The target was a four helix bundle protein from Eubacteriales, possibly a single domain of it: MIGPIVEQSIEFGVDIVEYYKWLVYEKKEFVLSKQILRSGTSIGANVHEGNFAVSRNDFIYRMQIALKEASETEYWLIILAKTGFLPQNFHSLKNKCTSLKKMLISTLNTAKNKN

The starting binder was an 85-residue minibinder: DDDDDDEELEEFLEDIGDILKDLAIMLMDFMPENSDDANSEEAKKAKRLGDEILDSEPFSSETLDKFFELLKVVKDFFKKRREKS

This is the structural model for those sequences.
């Protein structure tokens, strides 16, 4: 469970940085590109920190932050797409982001166990 | 007006620089922990690029180029893992 989410969140972060490169160098978008860069790469950073959590509550905290960042990234993807910055791989990015959100929700449910 | 533009650019680079340096550290740790061989050429290249990125002062366009090169190493690593499995 956690191994696939670590790998996929890092891969998604890489895809976000490449989208950021296109936004900045090709489209000269300097405002929302920074927002999506921060949120999109923070997913993997928090998932990775979860591997070194010192308690169940610390792990839950890190995964909750990652979920918030994934939701924010999804929001920025939609806004950028609707405002003239639609990338060719939008559906891939959107699907990967949705998949990460689903995995994070499942992970959080398991970590919180019976409640 | 021009001073504001220069200051905004410097602030922009500092903002993304911290984010990307943190990611570089994570990628440097991830590669050897998840390689079949910690001495692999991709793990060695990732470490070299990561060290160069972290030694940068301040985070420049040249540093950003090195970061994109590091991303290519990581992408190739994931591609190899998918082909292997």
């Amino acid at each position: 469970m956690i191994g696939p989410i670590v790998e996929q969140s890092i891969e998604f972060g890489v895809d976000i940085v490449e989208y950021y490169k296109w936004l900045v160098y090709e489209k000269k978008e300097f405002v929302l590109s920074k927002q999506i860069l921060r949120s999109g790469t923070s997913i993997g950073a928090n998932v990775h920190e979860g591997n070194f959590a010192v308690s169940r509550n610390d792990f839950i905290y890190r995964m909750q932050i990652a979920l918030k960042e994934a939701s924010e990234t999804e929001y920025w993807l939609i806004i950028l797409a609707k405002t003239g910055f639609l990338p060719q791989n939008f559906h891939s990015l959107k699907n990967k982001c949705t998949s990460l959100k689903k995995m994070l929700i499942s992970t959080l449910n398991t970590a919180k166990n019976k409640n | 007006d021009d001073d504001d533009d220069d200051e905004e650019l410097e602030e922009f680079l500092e903002d993304i620089g911290d984010i990307l340096k943190d990611l570089a550290i994570m990628l440097m740790d991830f590669m050897p922990e998840n390689s079949d061989d910690a001495n692999s050429e991709e793990a060695k290249k990732a470490k070299r690029l990561g060290d160069e990125i972290l030694d940068s002062e301040p985070f420049s366009s040249e540093t950003l180029d090195k970061f994109f090169e590091l991303l290519k190493v990581v992408k190739d690593f994931f591609k190899k893992r998918r082909e292997k499995s």

The site was a largely helical surface, with target Ile10, Val14, Val17, Tyr20 and Leu37 forming a hydrophobic strip. Target Glu7, Glu11 and Glu18 offered negative charge to the binder's helix 3, while target Lys34 and Arg38 offered positive charge to its helix 1.

Every structure and binding outcome here was predicted, and none was measured. Each design was made from, and compared with, the best one so far, called the template. Swaps always refer to the binder.

## Design 1: positions 26 and 78

The swaps p.Met26Phe and p.Phe78Val ranked worse and were dropped. Binder Met26 had lain against target Ile10, Gly44, Ala45 and His48, and binder Phe78 against target Glu7, Ile10 and Glu11. The new complex could not be modelled reliably, so crowding by a rigid ring at position 26 remained only a guess.

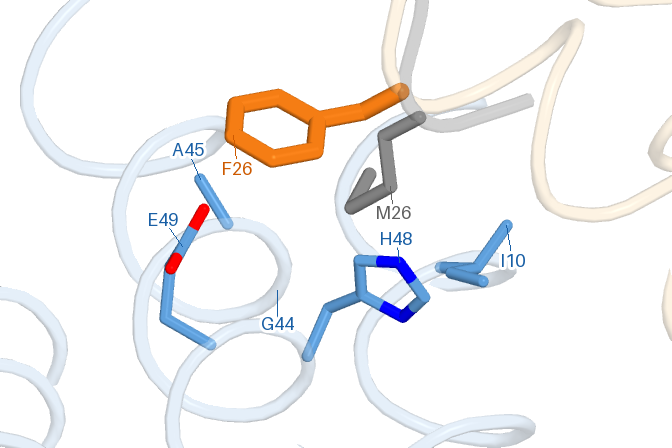
The swap p.Met26Phe, with the old side chain gray, the new one orange, and target Ile10, Gly44, Ala45 and His48 blue. The close-ups each come from a single predicted structure, whose polar contacts are dashed; the text counts only contacts that most of the models share.

## Design 2: positions 15 and 23

With p.Asp15Glu and p.Leu23Phe in helix 1, predicted binding was stronger, and this became the template. Binder Asp15 had hardly reached target Lys34, whereas the longer glutamate formed a salt bridge with it. Binder Phe23 kept leucine's contact with target Thr41 and added target Gly13, Val14 and Val17. Its ring plausibly filled the space over glycine, which lacks a side chain, though either swap could have contributed.

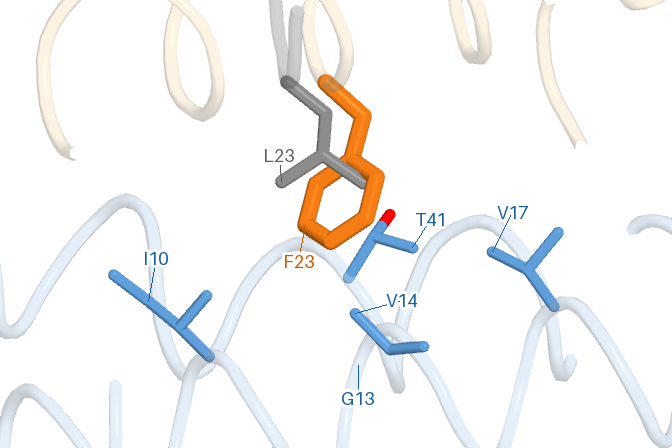
The swap p.Leu23Phe beside target Gly13, Val14, Val17 and Thr41.

## Design 3: positions 68 and 78

Combining p.Phe68Tyr and p.Phe78Asp in helix 3 gave a large predicted loss, so the template stood. Binder Phe68 had rested on target Val17 and Lys21, and binder Phe78 on target Glu7, Ile10 and Glu11. No trustworthy arrangement emerged afterward. Aspartate may have been repelled by those glutamates, but tyrosine's added hydroxyl could not be excluded as a cause.

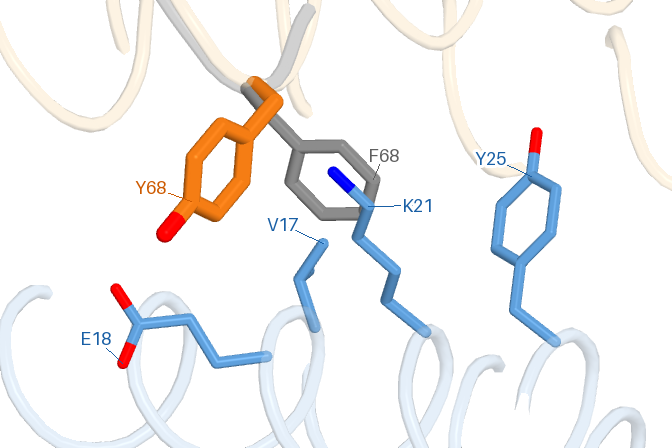
The swap p.Phe68Tyr near target Val17, Glu18, Lys21 and Tyr25.

## Design 4: positions 9, 64 and 67

Together, p.Leu9Lys, p.Leu64Ile and p.Phe67Leu were computed to be unfavorable and were discarded. Binder Leu9 had touched target Val24 and Tyr25, binder Leu64 the same tyrosine, and binder Phe67 target Val17. None of the replacements held a consistent contact, suggesting that uncovering hydrophobic surface was costly.

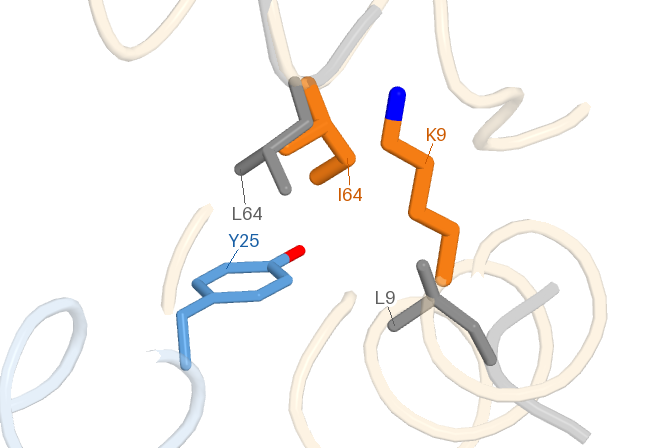
The swaps p.Leu9Lys and p.Leu64Ile near target Tyr25, with the old binder superimposed on the new pose.

## Design 5: positions 17 and 56

The pair p.Gly17Leu and p.Ser56Ala left predicted binding about unchanged and was not kept. Neither position, in helix 1 and a loop respectively, engaged the target steadily before or after. Elsewhere, binder Asp29 and Phe30 reached target His48, and binder Val74 reached target Val14, without evident benefit.

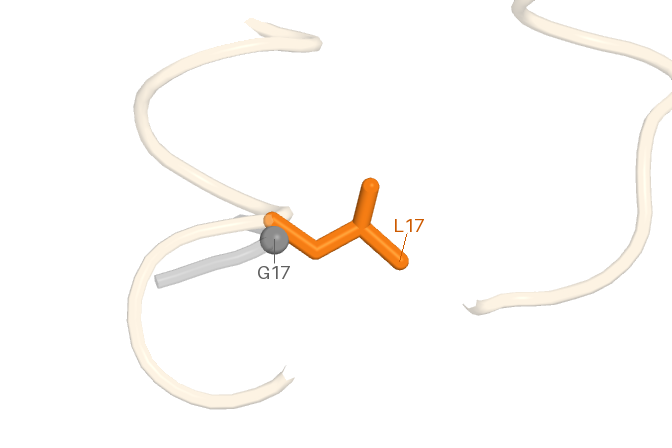
The swap p.Gly17Leu, with no target residue near enough to draw.

## Design 6: positions 26 and 64

Predicted affinity increased with p.Met26Thr and p.Leu64Ala, and both entered the template. Binder Met26 had spanned target Ile10, Gly44 and His48, of which threonine kept only Ile10. Binder Ala64 just grazed target Tyr25, where leucine had packed.

Binder Phe68 gained target Tyr25 but left Val17, binder Ile16 left target Tyr20, and binder Glu15 lost its salt bridge. These mostly thinner contacts did not explain the gain, although smaller side chains may have let the helices settle more easily.

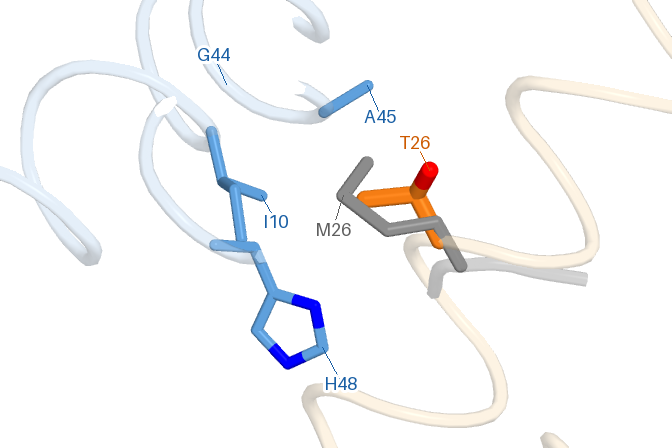
The swap p.Met26Thr with target Ile10, Gly44, Ala45 and His48.

## Design 7: position 13

The swap p.Leu13Phe ranked about level with the template, which was retained. Binder Leu13 had only brushed target Tyr20 and Tyr25, and the larger ring found no lasting partner. Binder Glu15 and Ile16 recovered their contacts with target Lys34 and Tyr20, respectively, to no clear effect.

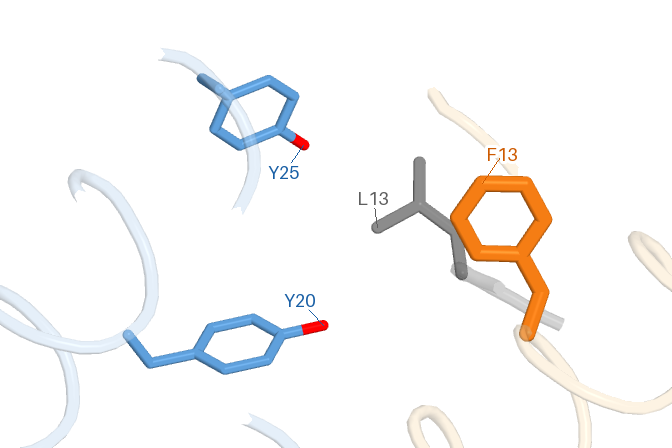
The swap p.Leu13Phe near target Tyr20 and Tyr25.

## Design 8: positions 9, 23 and 67

The swaps p.Leu9Val, p.Phe23Met and p.Phe67Leu weakened predicted binding and were set aside. Binder Val9 added target Val24, Lys28 and Phe30 to leucine's contact with Tyr25, and binder Met23 reached the same residues as the ring it replaced. However, binder Leu67 nearly lost target Val17, and binder Thr26 left target Ile10. Flexible aliphatic chains may have fitted less snugly than the broad, rigid rings.

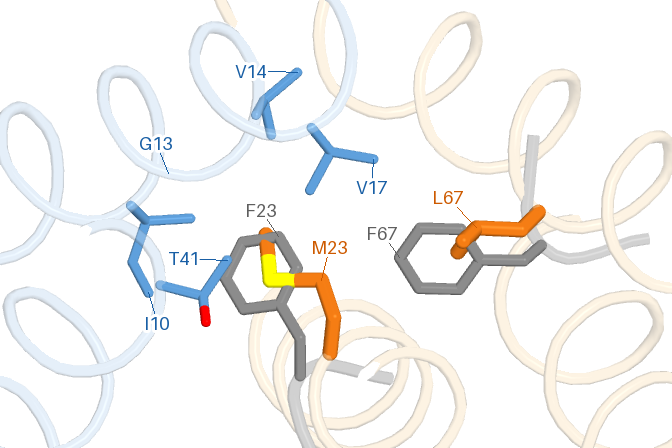
The swaps p.Phe23Met and p.Phe67Leu with target Gly13, Val14, Val17 and Thr41.

## Design 9: position 71

On its own, p.Leu71Ile produced a predicted gain and was carried forward. Both isomers sat against target Val14 and Val17. Binder Phe68 picked up target Val17 and Tyr20, and binder Ile16 regained that tyrosine. Isoleucine branches closer to the backbone, and this change of shape may have seated helix 3 better.

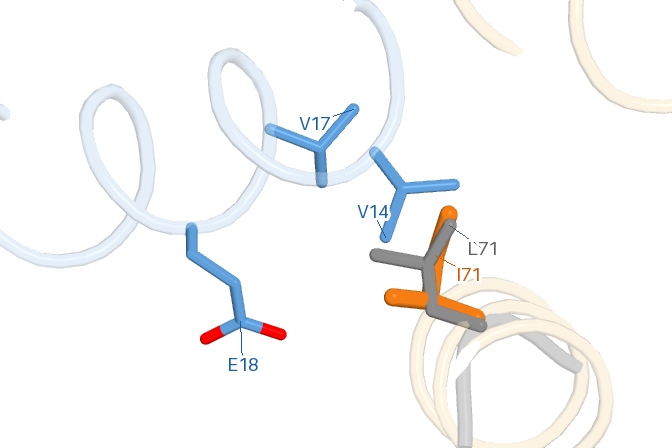
The swap p.Leu71Ile beside target Val14, Val17 and Glu18.

## Design 10: positions 23 and 82

With p.Phe23Val and p.Arg82Glu, predicted affinity decreased, and the template stayed. Binder Val23 still met target Thr41 but fell short of target Gly13, Val14 and Val17. At binder position 82, a salt bridge to target Glu11 gave way to neighboring negative charges. Lost packing and repulsion were both plausible causes.

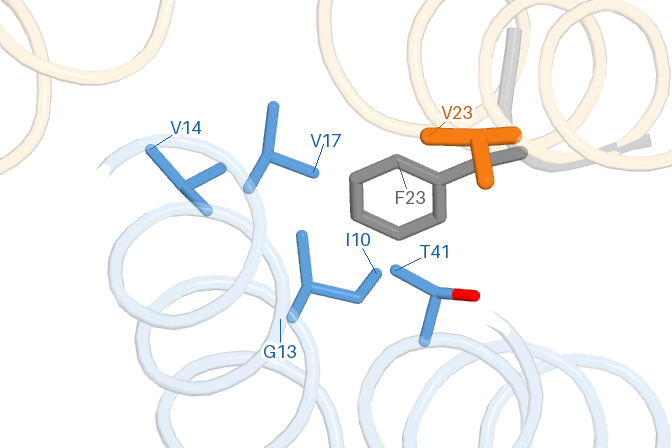
The swap p.Phe23Val with target Gly13, Val14, Val17 and Thr41.

## Design 11: positions 23 and 75

The design carrying p.Phe23Gln and p.Lys75Tyr ranked far worse and was dropped. Binder Phe23 had covered the patch around target Gly13, while binder Lys75 had lain along target Val14 and paired with target Glu18. The new binding geometry was too uncertain to read. A polar amide probably suited that patch poorly, and tyrosine could not supply lysine's charge.

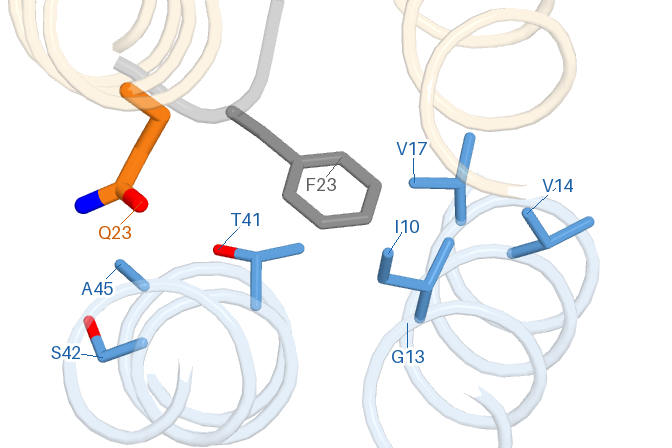
The swap p.Phe23Gln near target Gly13, Val14, Val17 and Thr41.

## Design 12: positions 16 and 30

The swaps p.Ile16Val and p.Phe30Ser were computed to be roughly neutral and were not adopted. Binder Val16 kept target Lys34 but gave up Tyr20 and Leu37. Binder Phe30 had covered target Val6, Glu7 and Ile10, whereas serine merely skimmed target Ile10 and His48. The lost packing appeared dispensable in this template.

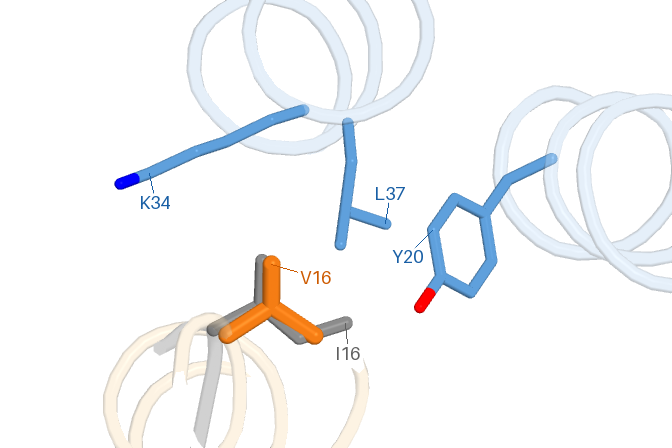
The swap p.Ile16Val beside target Tyr20, Lys34 and Leu37.

## Design 13: positions 12 and 27

Pairing p.Phe12His with p.Leu27Ala was computed to be favorable, giving a new template. Binder His12 preserved phenylalanine's packing against target Tyr20, Val24, Phe30 and Lys34, and added hydrogen bonds to target Tyr20 and the backbone of target Phe30. A ring with polar nitrogens seemed well suited there.

Binder Ala27 lost leucine's faint contact with target Ile10 and Val14, while binder Phe23 gained target Ile10. The histidine therefore could not take sole credit.

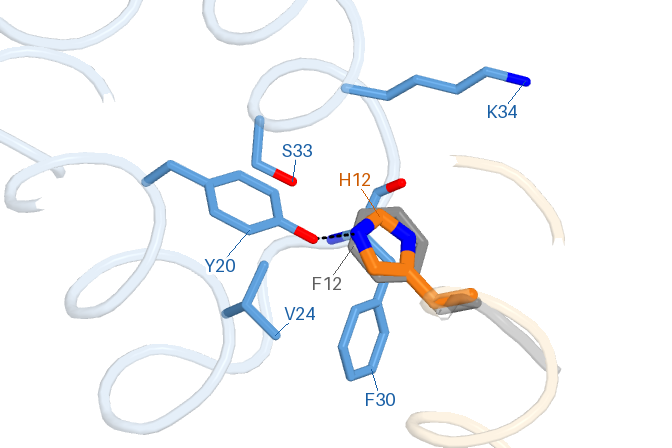
The swap p.Phe12His among target Tyr20, Val24, Phe30 and Lys34.

## Design 14: position 17

Tried alone, p.Gly17Leu ranked worse and was discarded. Neither glycine nor leucine held a stable contact with the target, so the interface offered no explanation. The same swap had been about neutral alongside p.Ser56Ala on an earlier template, a reminder that results need not transfer between backgrounds.

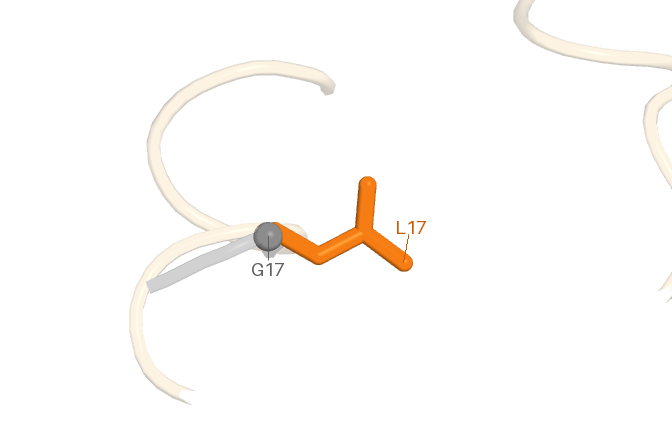
The swap p.Gly17Leu, with no target residue within drawing distance.

## Design 15: positions 16, 27 and 78

The swaps p.Ile16Val, p.Ala27Leu and p.Phe78Ile strengthened predicted binding, and all joined the template. Binder Val16 held target Lys34 and Leu37 but lost Tyr20. The restored binder Leu27 lightly touched target Ile10 and Val14, and binder Ile78 kept target Glu7 and Glu11 but lost Ile10.

Meanwhile, binder Glu15 and Ile19 settled against target Lys34, and binder Ile71 regained target Val14. The benefit may have come from this redistributed packing, with no single swap shown to be responsible.

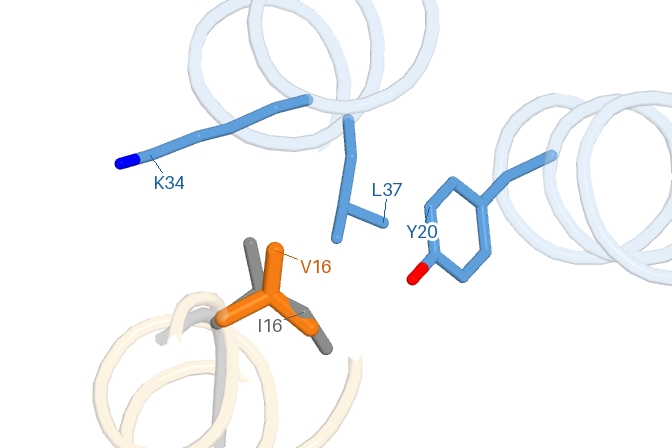
The swap p.Ile16Val with target Tyr20, Lys34 and Leu37.

## Design 16: positions 12 and 81

Introducing p.His12Tyr and p.Arg81His brought a predicted loss, leaving the template in place. Binder Tyr12 still hydrogen-bonded to target Tyr20 and touched target Phe30 and Lys34, but lost target Val24 and the backbone hydrogen bond. Binder His81, shorter than arginine and mostly uncharged, no longer formed a salt bridge with target Glu7. Either change could have mattered.

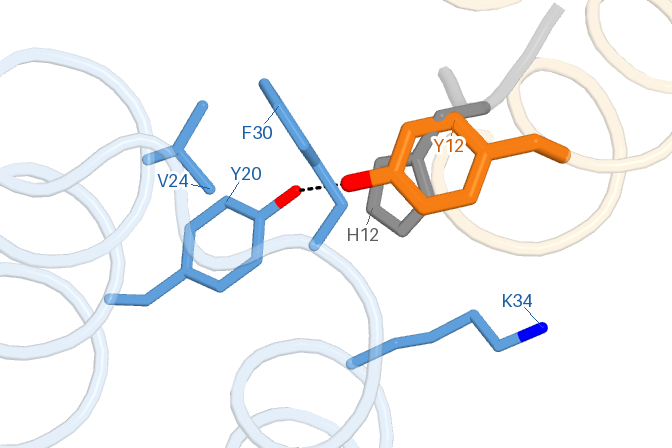
The swap p.His12Tyr near target Tyr20, Val24, Phe30 and Lys34, with the old binder superimposed on the new pose.

## Design 17: positions 12, 27 and 33

After p.His12Phe, p.Leu27Ile and p.Glu33Gln, predicted binding was weaker, and none was kept. Binder Phe12 packed much as histidine had but could not make its hydrogen bonds, a likely contributor. The other changes were peripheral: binder Ile27 lost a marginal contact, and binder Gln33 brushed target His48 as well as Phe52. Binder Val16 also slipped off target Leu37.

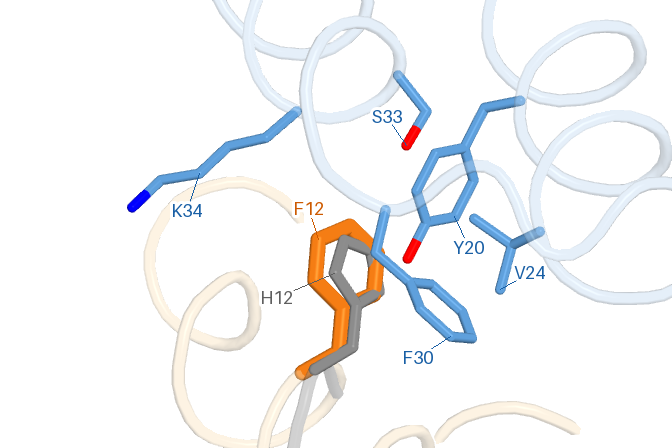
The swap p.His12Phe among target Tyr20, Val24, Phe30 and Lys34.

## Design 18: positions 22 and 59

With p.Asp22Asn and p.Phe59Met, predicted affinity was essentially unchanged, and the template remained. Neither position, in helix 1 and a loop respectively, had a regular target partner in either form. Binder Thr26 and Glu33 gained target His48 while binder Glu15 lost target Lys34, shifts that may have offset one another.

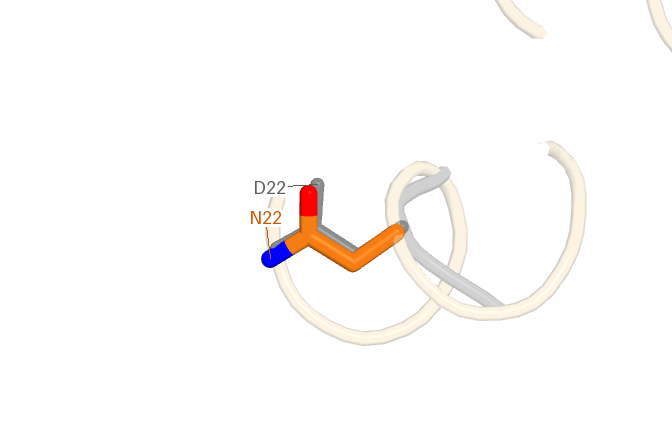
The swap p.Asp22Asn, with no target residue close enough to show.

## What the predictions favored

Design 15 was the best overall and ranked far better than the starting binder: DDDDDDEELEEHLEEVGDILKDFAITLMDFMPENSDDANSEEAKKAKRLGDEILDSEPFSSETADKFFELIKVVKDFIKKRREKS

It carried p.Phe12His, p.Asp15Glu, p.Ile16Val, p.Leu23Phe, p.Met26Thr, p.Leu64Ala, p.Leu71Ile and p.Phe78Ile, and its interface was predicted with confidence. Of these, only p.Leu71Ile was tried alone, so the other preferences were inferred from combinations.

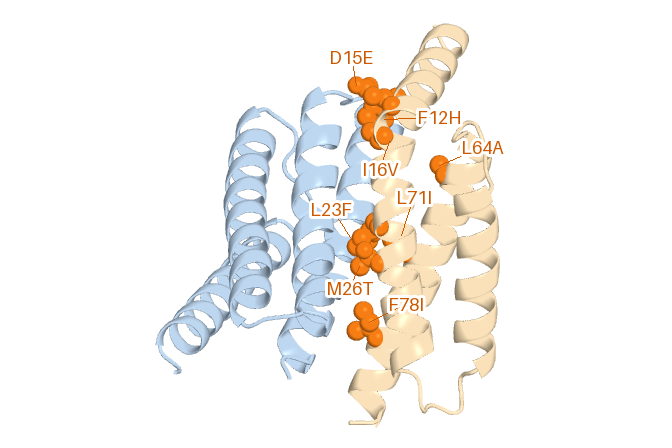
The whole final complex, with the target pale blue, the binder pale orange and side chains that differ from the start as orange spheres.

At the center, the predictions favored closely fitted hydrophobic side chains: binder Phe23 over target Gly13, and binder Phe67, Phe68 and Ile71 around target Val17. Aliphatic binder residues at 16, 19 and 20 covered target Leu37. More bulk was not always useful, since small residues served at binder positions 26 and 64, and isoleucine sufficed at 78.

Around that center, they favored matched polar groups. Binder His12 combined ring packing with hydrogen bonds to target Tyr20 and the target Phe30 backbone. Binder Glu15 faced target Lys34, although that salt bridge came and went, while binder Lys75, Arg81 and Arg82 complemented target Glu18, Glu7 and Glu11.

The predictions disfavored designs that removed the binder's rings at 23 or 67, replaced its His12 or Leu9, gave up its positive charges at 75, 81 or 82, or put acidic side chains at 78 or 82 beside the target's glutamates.